Interviewer: What chemical problem does this site on the DUF721 domain-containing protein from Deferribacter pose?

Designer: It spreads hydrophobic side chains across both helices and strands, with charged groups and exposed backbone among them. A binder has to cover the oily surface while giving those polar groups partners. Structures and outcomes here are all computed, with each mutation's effect inferred from how a predictive model rates the interface.

Interviewer: The target sequence is: MKKINEVLNETLPKSISKTLSIVKLWREVCGDFISKLTIPLIIKDGILYVATSEHILKNEFSFVKDEIIERLNSFGLGIKDIRIILQFVEKKDTESVKFREITDKEKMIVERYANRIQDENLREKFKGAMLAYFKRYSLKDFINGNLDVE

The starting binder, a two-helix minibinder and our first template, is: SSIEEILAELMALEEVLNKLLDEIVDLQDFIEEFKRNNSGGDGQEELRQLEEDKNILLEQFRKVKEQVLEIAEELIAQ

Predicted complex (target, then binder):
Amino acid sequence: MKKINEVLNETLPKSISKTLSIVKLWREVCGDFISKLTIPLIIKDGILYVATSEHILKNEFSFVKDEIIERLNSFGLGIKDIRIILQFVEKKDTESVKFREITDKEKMIVERYANRIQDENLREKFKGAMLAYFKRYSLKDFINGNLDVE
Amino acid sequence: SSIEEILAELMALEEVLNKLLDEIVDLQDFIEEFKRNNSGGDGQEELRQLEEDKNILLEQFRKVKEQVLEIAEELIAQ
């Protein structure tokens, strides 16, 4: 980040400067799995709006939300809440594809990400969401992403 | 100065982003209400159109946001 603090403090509207910071921090704050499935939109009135095409994340995000807010606020961003906006995905492409078999490498990644969550009930729900993702998309899709936040 | 013009453009684009966000949020709230009130099969084409309208607004939002962030990055690089 070249000289961003110097210009952001003097000239940019505050929501723009915070949004720029969040875009650059998003992977670090929420980890690779969530960051590849989500796009931070903007901060308005202390609420960070985040888009996702994964309907299951809208419900399951509430279980990790407080930890993500704490991490964002450790960078001074002043986030009170996160709200999920669902982006409709063309069903024809996803529904016409048969469920794939989840590879051992994909299972290992699911366990690695889920094990960061200390609450057992939340961990199992999040693991289930990641397994459901890999039934439709490969690890290559996950790495290359439906996300352009970077 | 050209810097003052760039900042004025950023402020106008920020207002565009805020208006698009308000419309997206209102539409999402309406869609959730629509789903609750139309649990039968009668609303499916209208629901599909509402979801498509939201996706169009989201795409517009992301395009404007990308422009805003590119302009902001360019200004910082000076």

What happens with F61S and L75V, both in the binder's second helix?

Designer: F61 rests on target L41 and I42, while L75 only grazes target L12. The variant is predicted to bind far more weakly. V75 does settle against L12, but S61 hardly reaches L41. Losing the ring's hydrophobic cover is the likely cost, though the mutations aren't separated.

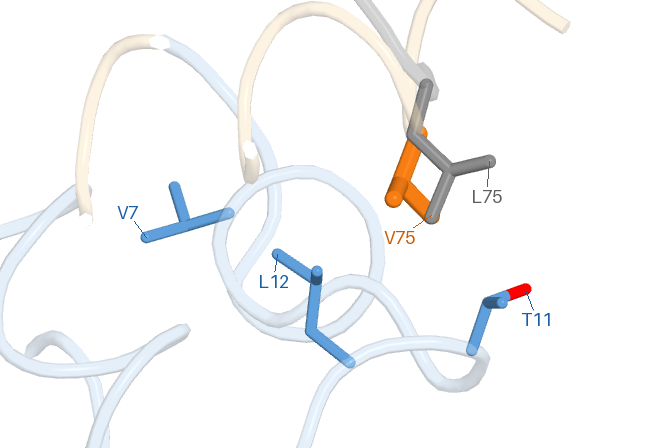
L75V near target V7, T11 and L12, with the old side chain gray, the new one orange and target residues blue. The close-ups each come from a single predicted structure, whose polar contacts are dashed; the text goes by what most predictions agree on, which may be fewer bonds.

Interviewer: And E14R with L75N?

Designer: E14, in the first helix, lies against target P13 and I16 and hydrogen-bonds to S15; L75 skims target L12. The pair gives a large predicted loss. The model can't place this binder reliably, so there are no new contacts to interpret.

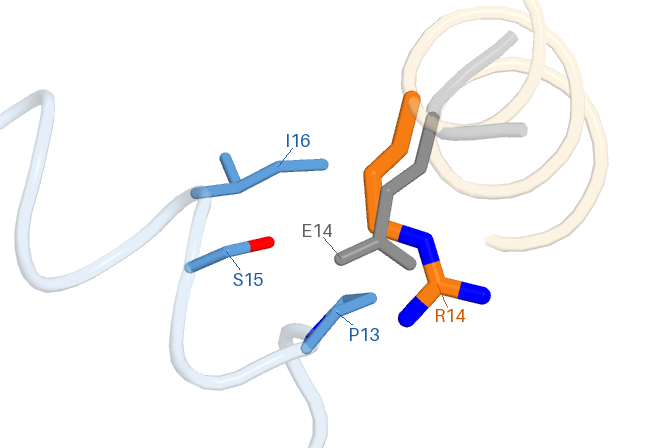
E14R with target P13, S15 and I16.

Interviewer: What about L21F alone?

Designer: L21 sits in the first helix against target I42, K44 and Y49. Phenylalanine is predicted to be very damaging. It touches the same residues, but binder L17 loses target I42, and binder D29 loses its salt bridge to target R83. The ring probably props the helix away from the strands.

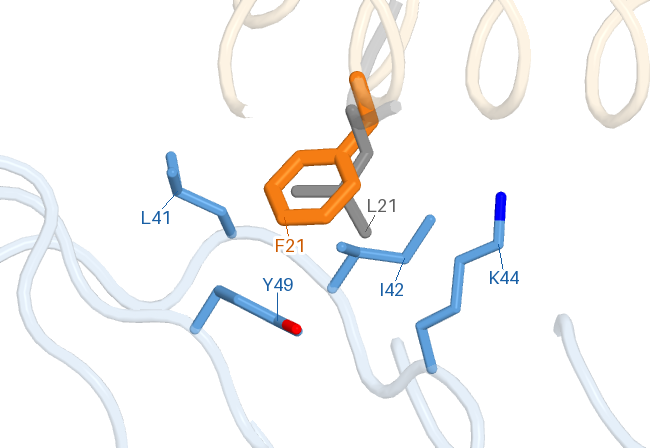
L21F among target L41, I42, K44 and Y49.

Interviewer: Near the binder's C-terminus, how do A72K and I76V fare?

Designer: Both original residues contact target L12. Predicted binding is sharply reduced, and no dependable pose emerges. A long, charged lysine may fit poorly where alanine meets a leucine, but I can't exclude a cost from the valine.

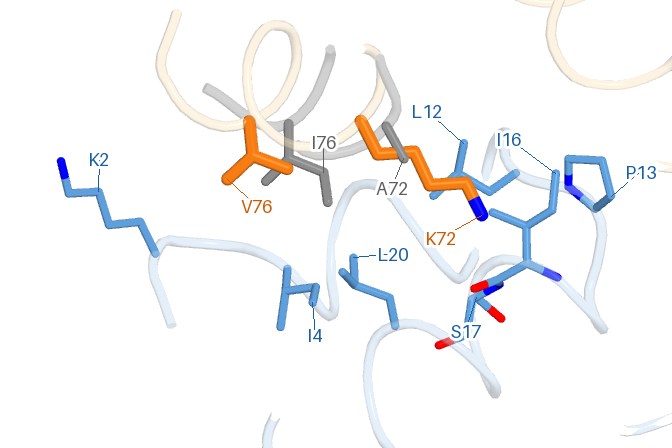
A72K and I76V, laid onto the template's pose, near target L12, I16 and L20.

Interviewer: Suppose the only mutation is I76L.

Designer: That alters the shape of a side chain resting on target L12, and it is predicted to be tolerated, with essentially no change. Leucine keeps L12 and also reaches target L8 and N9. Either isomer seems to supply adequate cover, and the template stays.

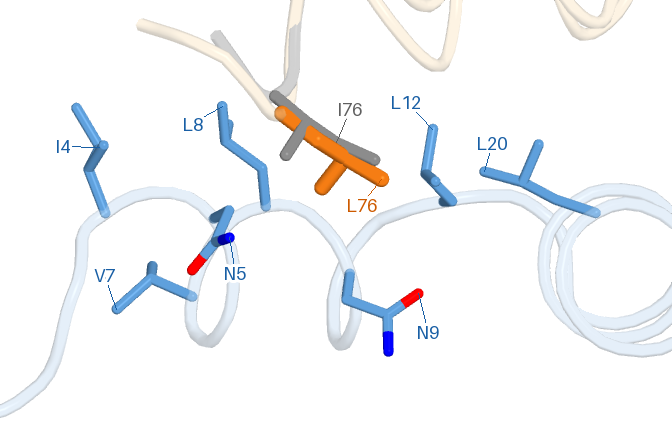
I76L with target L8, N9 and L12.

Interviewer: What does V68F do?

Designer: V68, in the second helix, meets target I16. The result is a large predicted loss. F68 still touches I16, but the binder shifts: its L69 and E73 leave target L20, and its A72 leaves target L12. I infer that the ring wedges the helices apart.

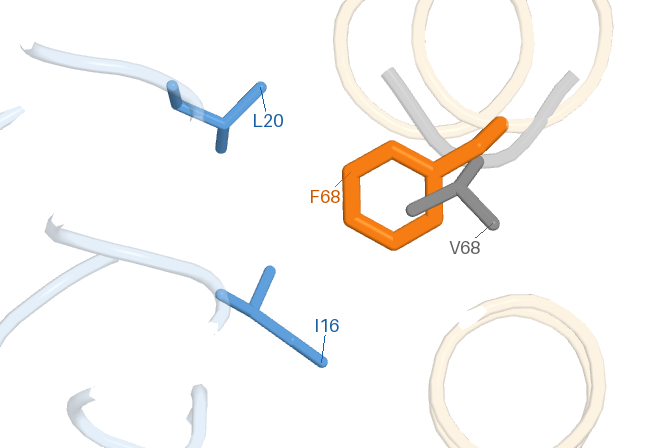
V68F beside target I16 and L20.

Interviewer: At the other end of that helix, what of E51D with N55R?

Designer: E51 leans on target F88. N55 contacts target Q87 and F88 and hydrogen-bonds to the F88 backbone. This variant is predicted to bind more weakly. D51 keeps its contact, whereas R55 only brushes F88. The missing hydrogen bond is a plausible cause, since a short amide can meet backbone at a distance that arginine overshoots.

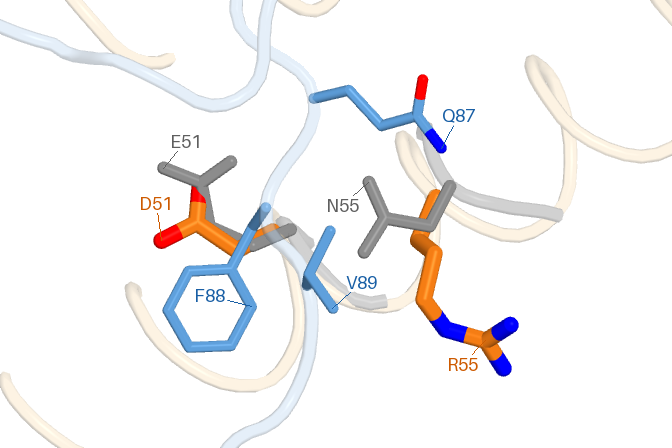
E51D and N55R with target Q87, F88 and V89.

Interviewer: How about E14A with L75I?

Designer: E14 has its hydrogen bond to target S15 and its contacts with P13 and I16, and L75 is at the fringe of target L12. Predicted binding is about unchanged. However, the binder adopts a different pose, with A14 on target I117 and I75 on target A129. That says little about whether the original site needs E14. The template is kept.

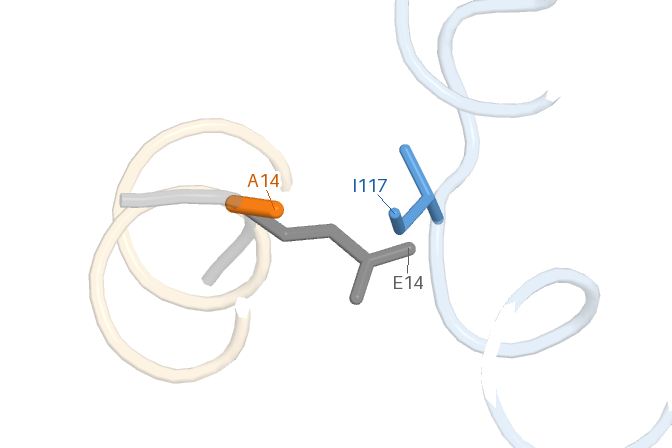
E14A by target I117, with the old binder laid onto the new pose.

Interviewer: And A72R by itself?

Designer: It replaces the methyl group facing target L12, and is predicted to be severely damaging. R72 hydrogen-bonds to target N9 and lies along L12 and L20, and some contacts appear elsewhere. But binder E73 loses both target L20 and its salt bridge to K24. Accommodating the long side chain apparently costs more than the new contacts return.

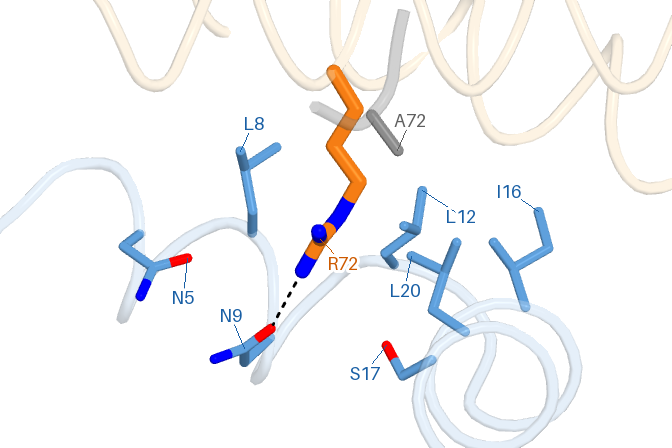
A72R among target N9, L12 and L20.

Interviewer: What if A72V comes with E73R?

Designer: A72 touches target L12, while E73 lies on target L20 and pairs with K24. Together they bring a predicted loss. V72 contacts L20 instead of L12, and R73 finds no stable partner. Putting a positive charge near a lysine probably hurts, though valine's extra bulk may contribute.

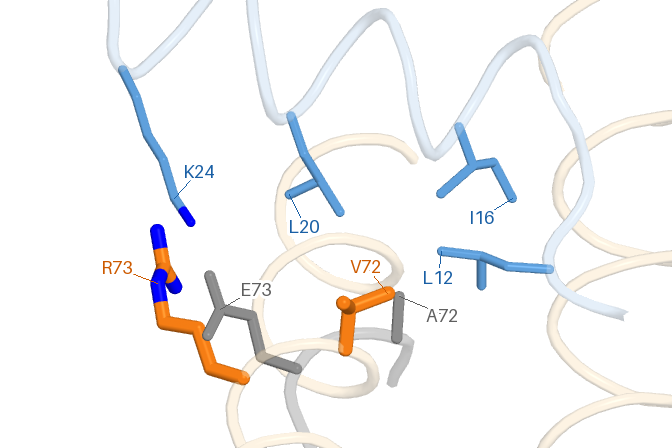
A72V and E73R with target L12, L20 and K24.

Interviewer: In the first helix, what does M11R do?

Designer: M11 makes only glancing contact with target P13. With arginine, the binder is predicted to bind more tightly. R11 lies against the proline, and binder L69 picks up target T19. Arginine's hydrocarbon stem can likely cover the ring while its charge stays in water. This variant becomes the template.

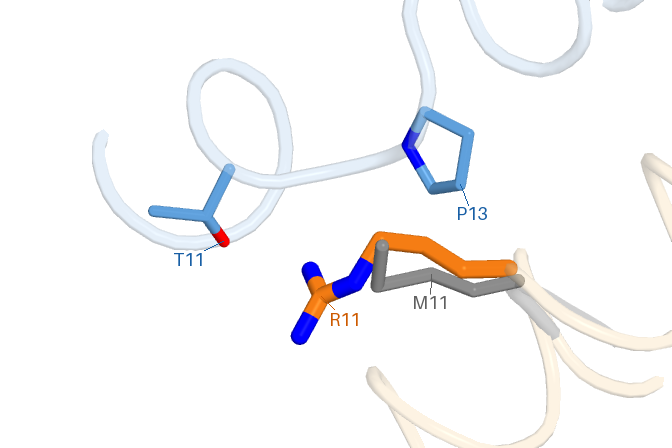
M11R near target T11 and P13, with the old binder laid onto the new pose.

Interviewer: On that template, what about N18M and L75Y?

Designer: N18 scarcely reaches target I42 and K44, and L75 grazes target L8 and L122. Predicted binding is improved, and both mutations carry forward. In a shifted pose, M18 rests on I42 and K44, while Y75 covers target L8 and L12 and hydrogen-bonds to T11. Each seems to turn a marginal contact into a fuller one, so I can't divide the credit.

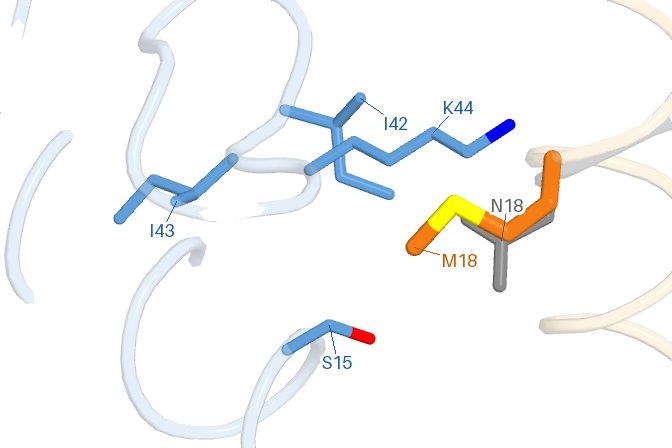
N18M with target I42, I43 and K44.

Interviewer: How does V68F behave in this background?

Designer: V68 still faces target I16, and predicted binding is greatly reduced. The ring keeps I16, but the pose moves. Binder A72 loses target L12, E73 its salt bridge to target K24, and Y75 its hydrogen bond to target T11. Similar disruption in both backgrounds suggests that space here is tight.

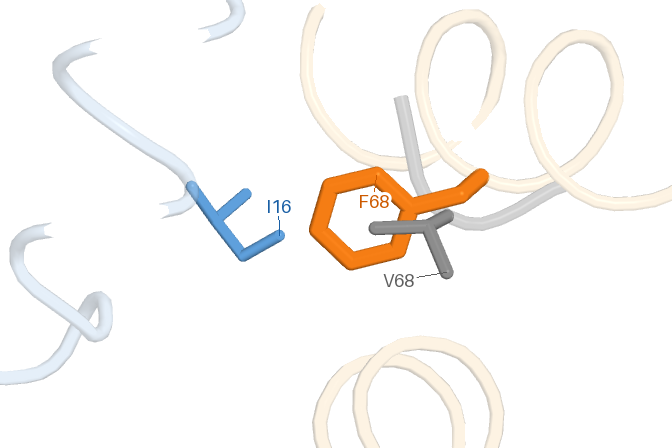
V68F against target I16.

Interviewer: Take L7F with L58F.

Designer: L7, early in the first helix, contacts target T11; L58, in the second, contacts target I85 and Q87. The predicted loss is large. F7 adds target L8, and F58 trades I85 for target L41 and A51. As the binder shifts, its I24 also leaves I85, its E51 leaves target F88, and its E14 loses the hydrogen bond to target S15. Either ring could be forcing that rearrangement.

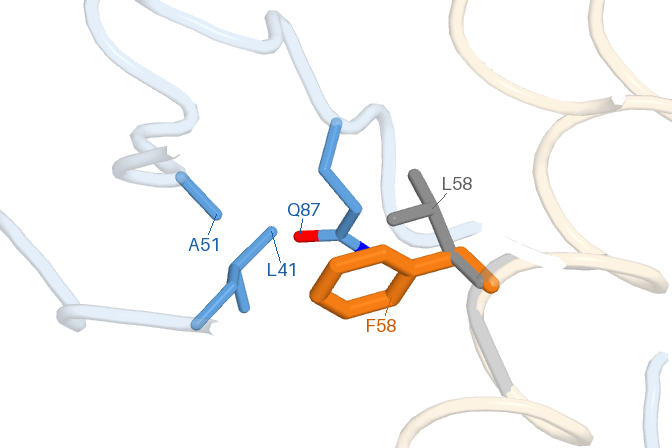
L58F with target L41, A51 and Q87, the old binder laid onto the new pose.

Interviewer: And F61W with Y75N?

Designer: F61 covers target L41 and I42, and Y75 engages target L8, T11 and L12. This combination is predicted to bind much more weakly. W61 retains its partners, but N75 has no lasting contact. The pose shifts, costing binder L10 its contact with target I16, L17 its contact with target I42, and K65 its hydrogen bond to the target P40 backbone. Crowding by tryptophan, loss of the tyrosine, or both could be responsible.

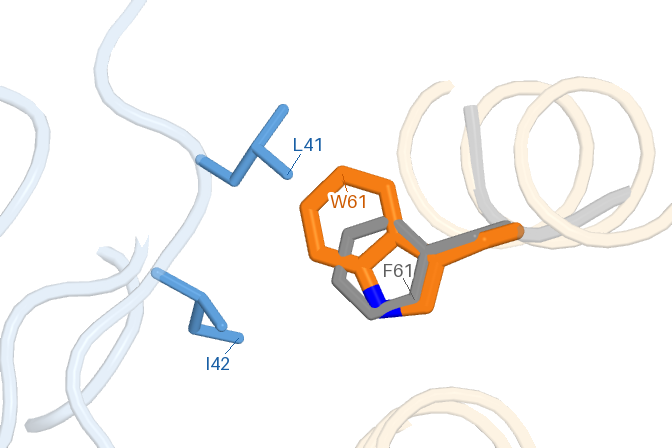
F61W with target L41 and I42, the old binder laid onto the new pose.

Interviewer: What comes of E51I and K54W?

Designer: E51 touches target F88, and K54 hydrogen-bonds to the target L86 backbone. The pair is predicted to be highly damaging. I51 stays on F88 and W54 spreads over target I85 through F88, yet binder L58 loses I85 and binder E52 comes close to target E90, a like charge. The added bulk may disturb the surrounding fit.

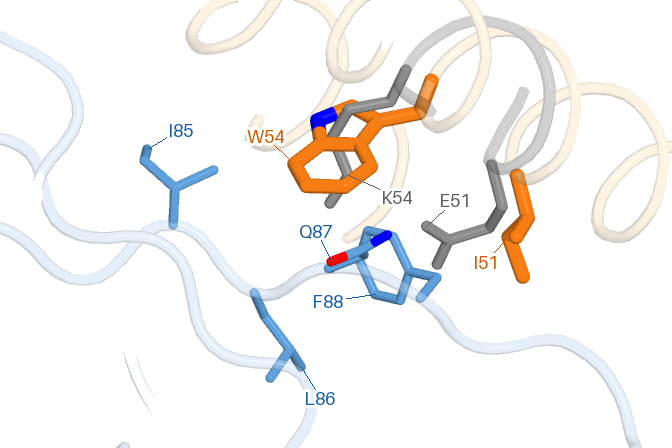
E51I and K54W along target I85, L86, Q87 and F88.

Interviewer: What about L10A with R62Y?

Designer: In this template, L10 rests on target P13 and I16, while R62 just brushes target I39 and Q87. The variant gives a predicted gain and becomes the template. Y62 lies across target I39, L41 and Q87 and hydrogen-bonds to Q87, a good match for a ring with a polar tip. A10 makes little contact, but may let its neighbours settle: binder E14 gains target P13, and Y75 switches its hydrogen bond from target T11 to the E10 backbone. Neither mutation is isolated.

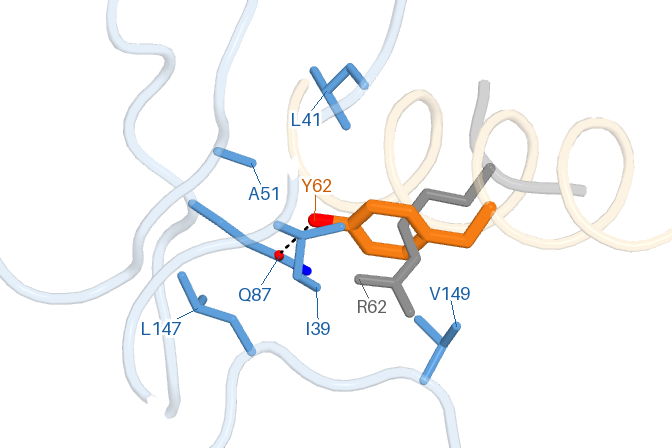
R62Y with target I39, L41 and Q87.

Interviewer: And K54S?

Designer: It removes the lysine bonded to the target L86 backbone. Predicted binding is essentially unchanged, so the template stands. S54 touches target F88, as binder I31 now does, while binder Q28 and E59 lose hydrogen bonds to target I84 and Q87, respectively. The changes may offset each other, and the lysine's bond appears dispensable.

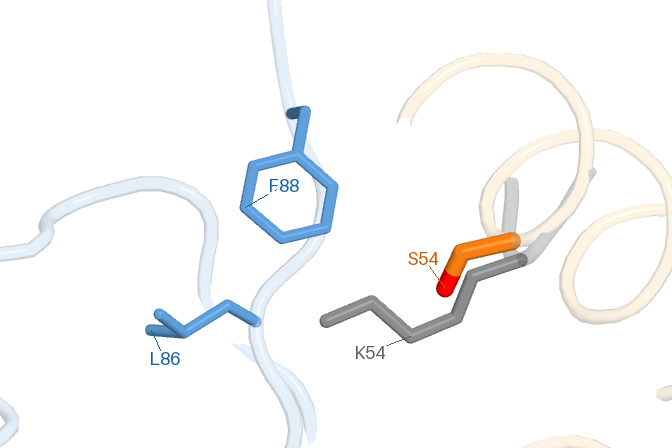
K54S beside target L86 and F88.

Interviewer: Which design comes out best overall?

Designer: The one carrying L10A, M11R, N18M, R62Y and L75Y. It has a confidently modelled interface and is predicted to bind far more tightly than the start. Its sequence is: SSIEEILAEARALEEVLMKLLDEIVDLQDFIEEFKRNNSGGDGQEELRQLEEDKNILLEQFYKVKEQVLEIAEEYIAQ

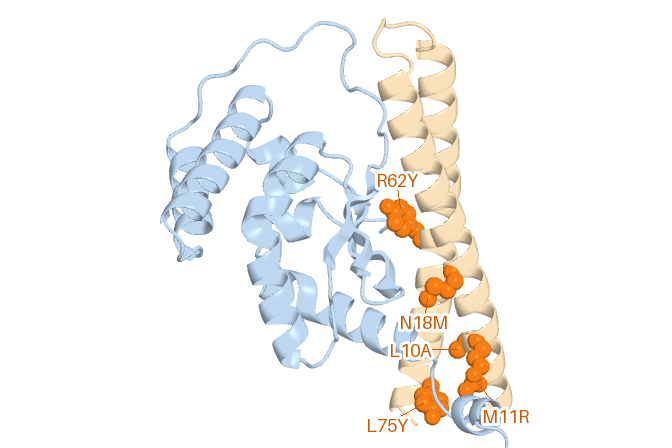
The final complex, with the target pale blue, the binder pale orange and side chains that differ from the start as orange spheres.

Interviewer: So what does this target want from a binder?

Designer: The predictions favor closely fitted hydrophobic cover on the target's strands: binder L17, M18, L21 and F61 around I42, binder I24 and L58 on I85, and binder Y62 across I39 and L41. Against the target's helical region, they favor compact V68 and A72, isoleucine or leucine at 76, and R11 on target P13. Y75 suits that edge, although it, M18, Y62 and A10 are supported only in pairs.

Polar partners border this surface. Binder D22, D29, E32 and E73 pair with target K44, R83, K58 and K24, respectively. Binder E14 bonds to target S15, and binder Q28, N55 and K65 bond to target backbone. Most of these aren't varied individually.

The predictions disfavor phenylalanine at binder positions 21 and 68 and arginine at 72, and less conclusively, replacing F61 or N55 or reversing the charge at 73. Added size appears most useful where a side chain only just reaches the target. Where the fit is already close, it tends to dislodge neighbouring contacts.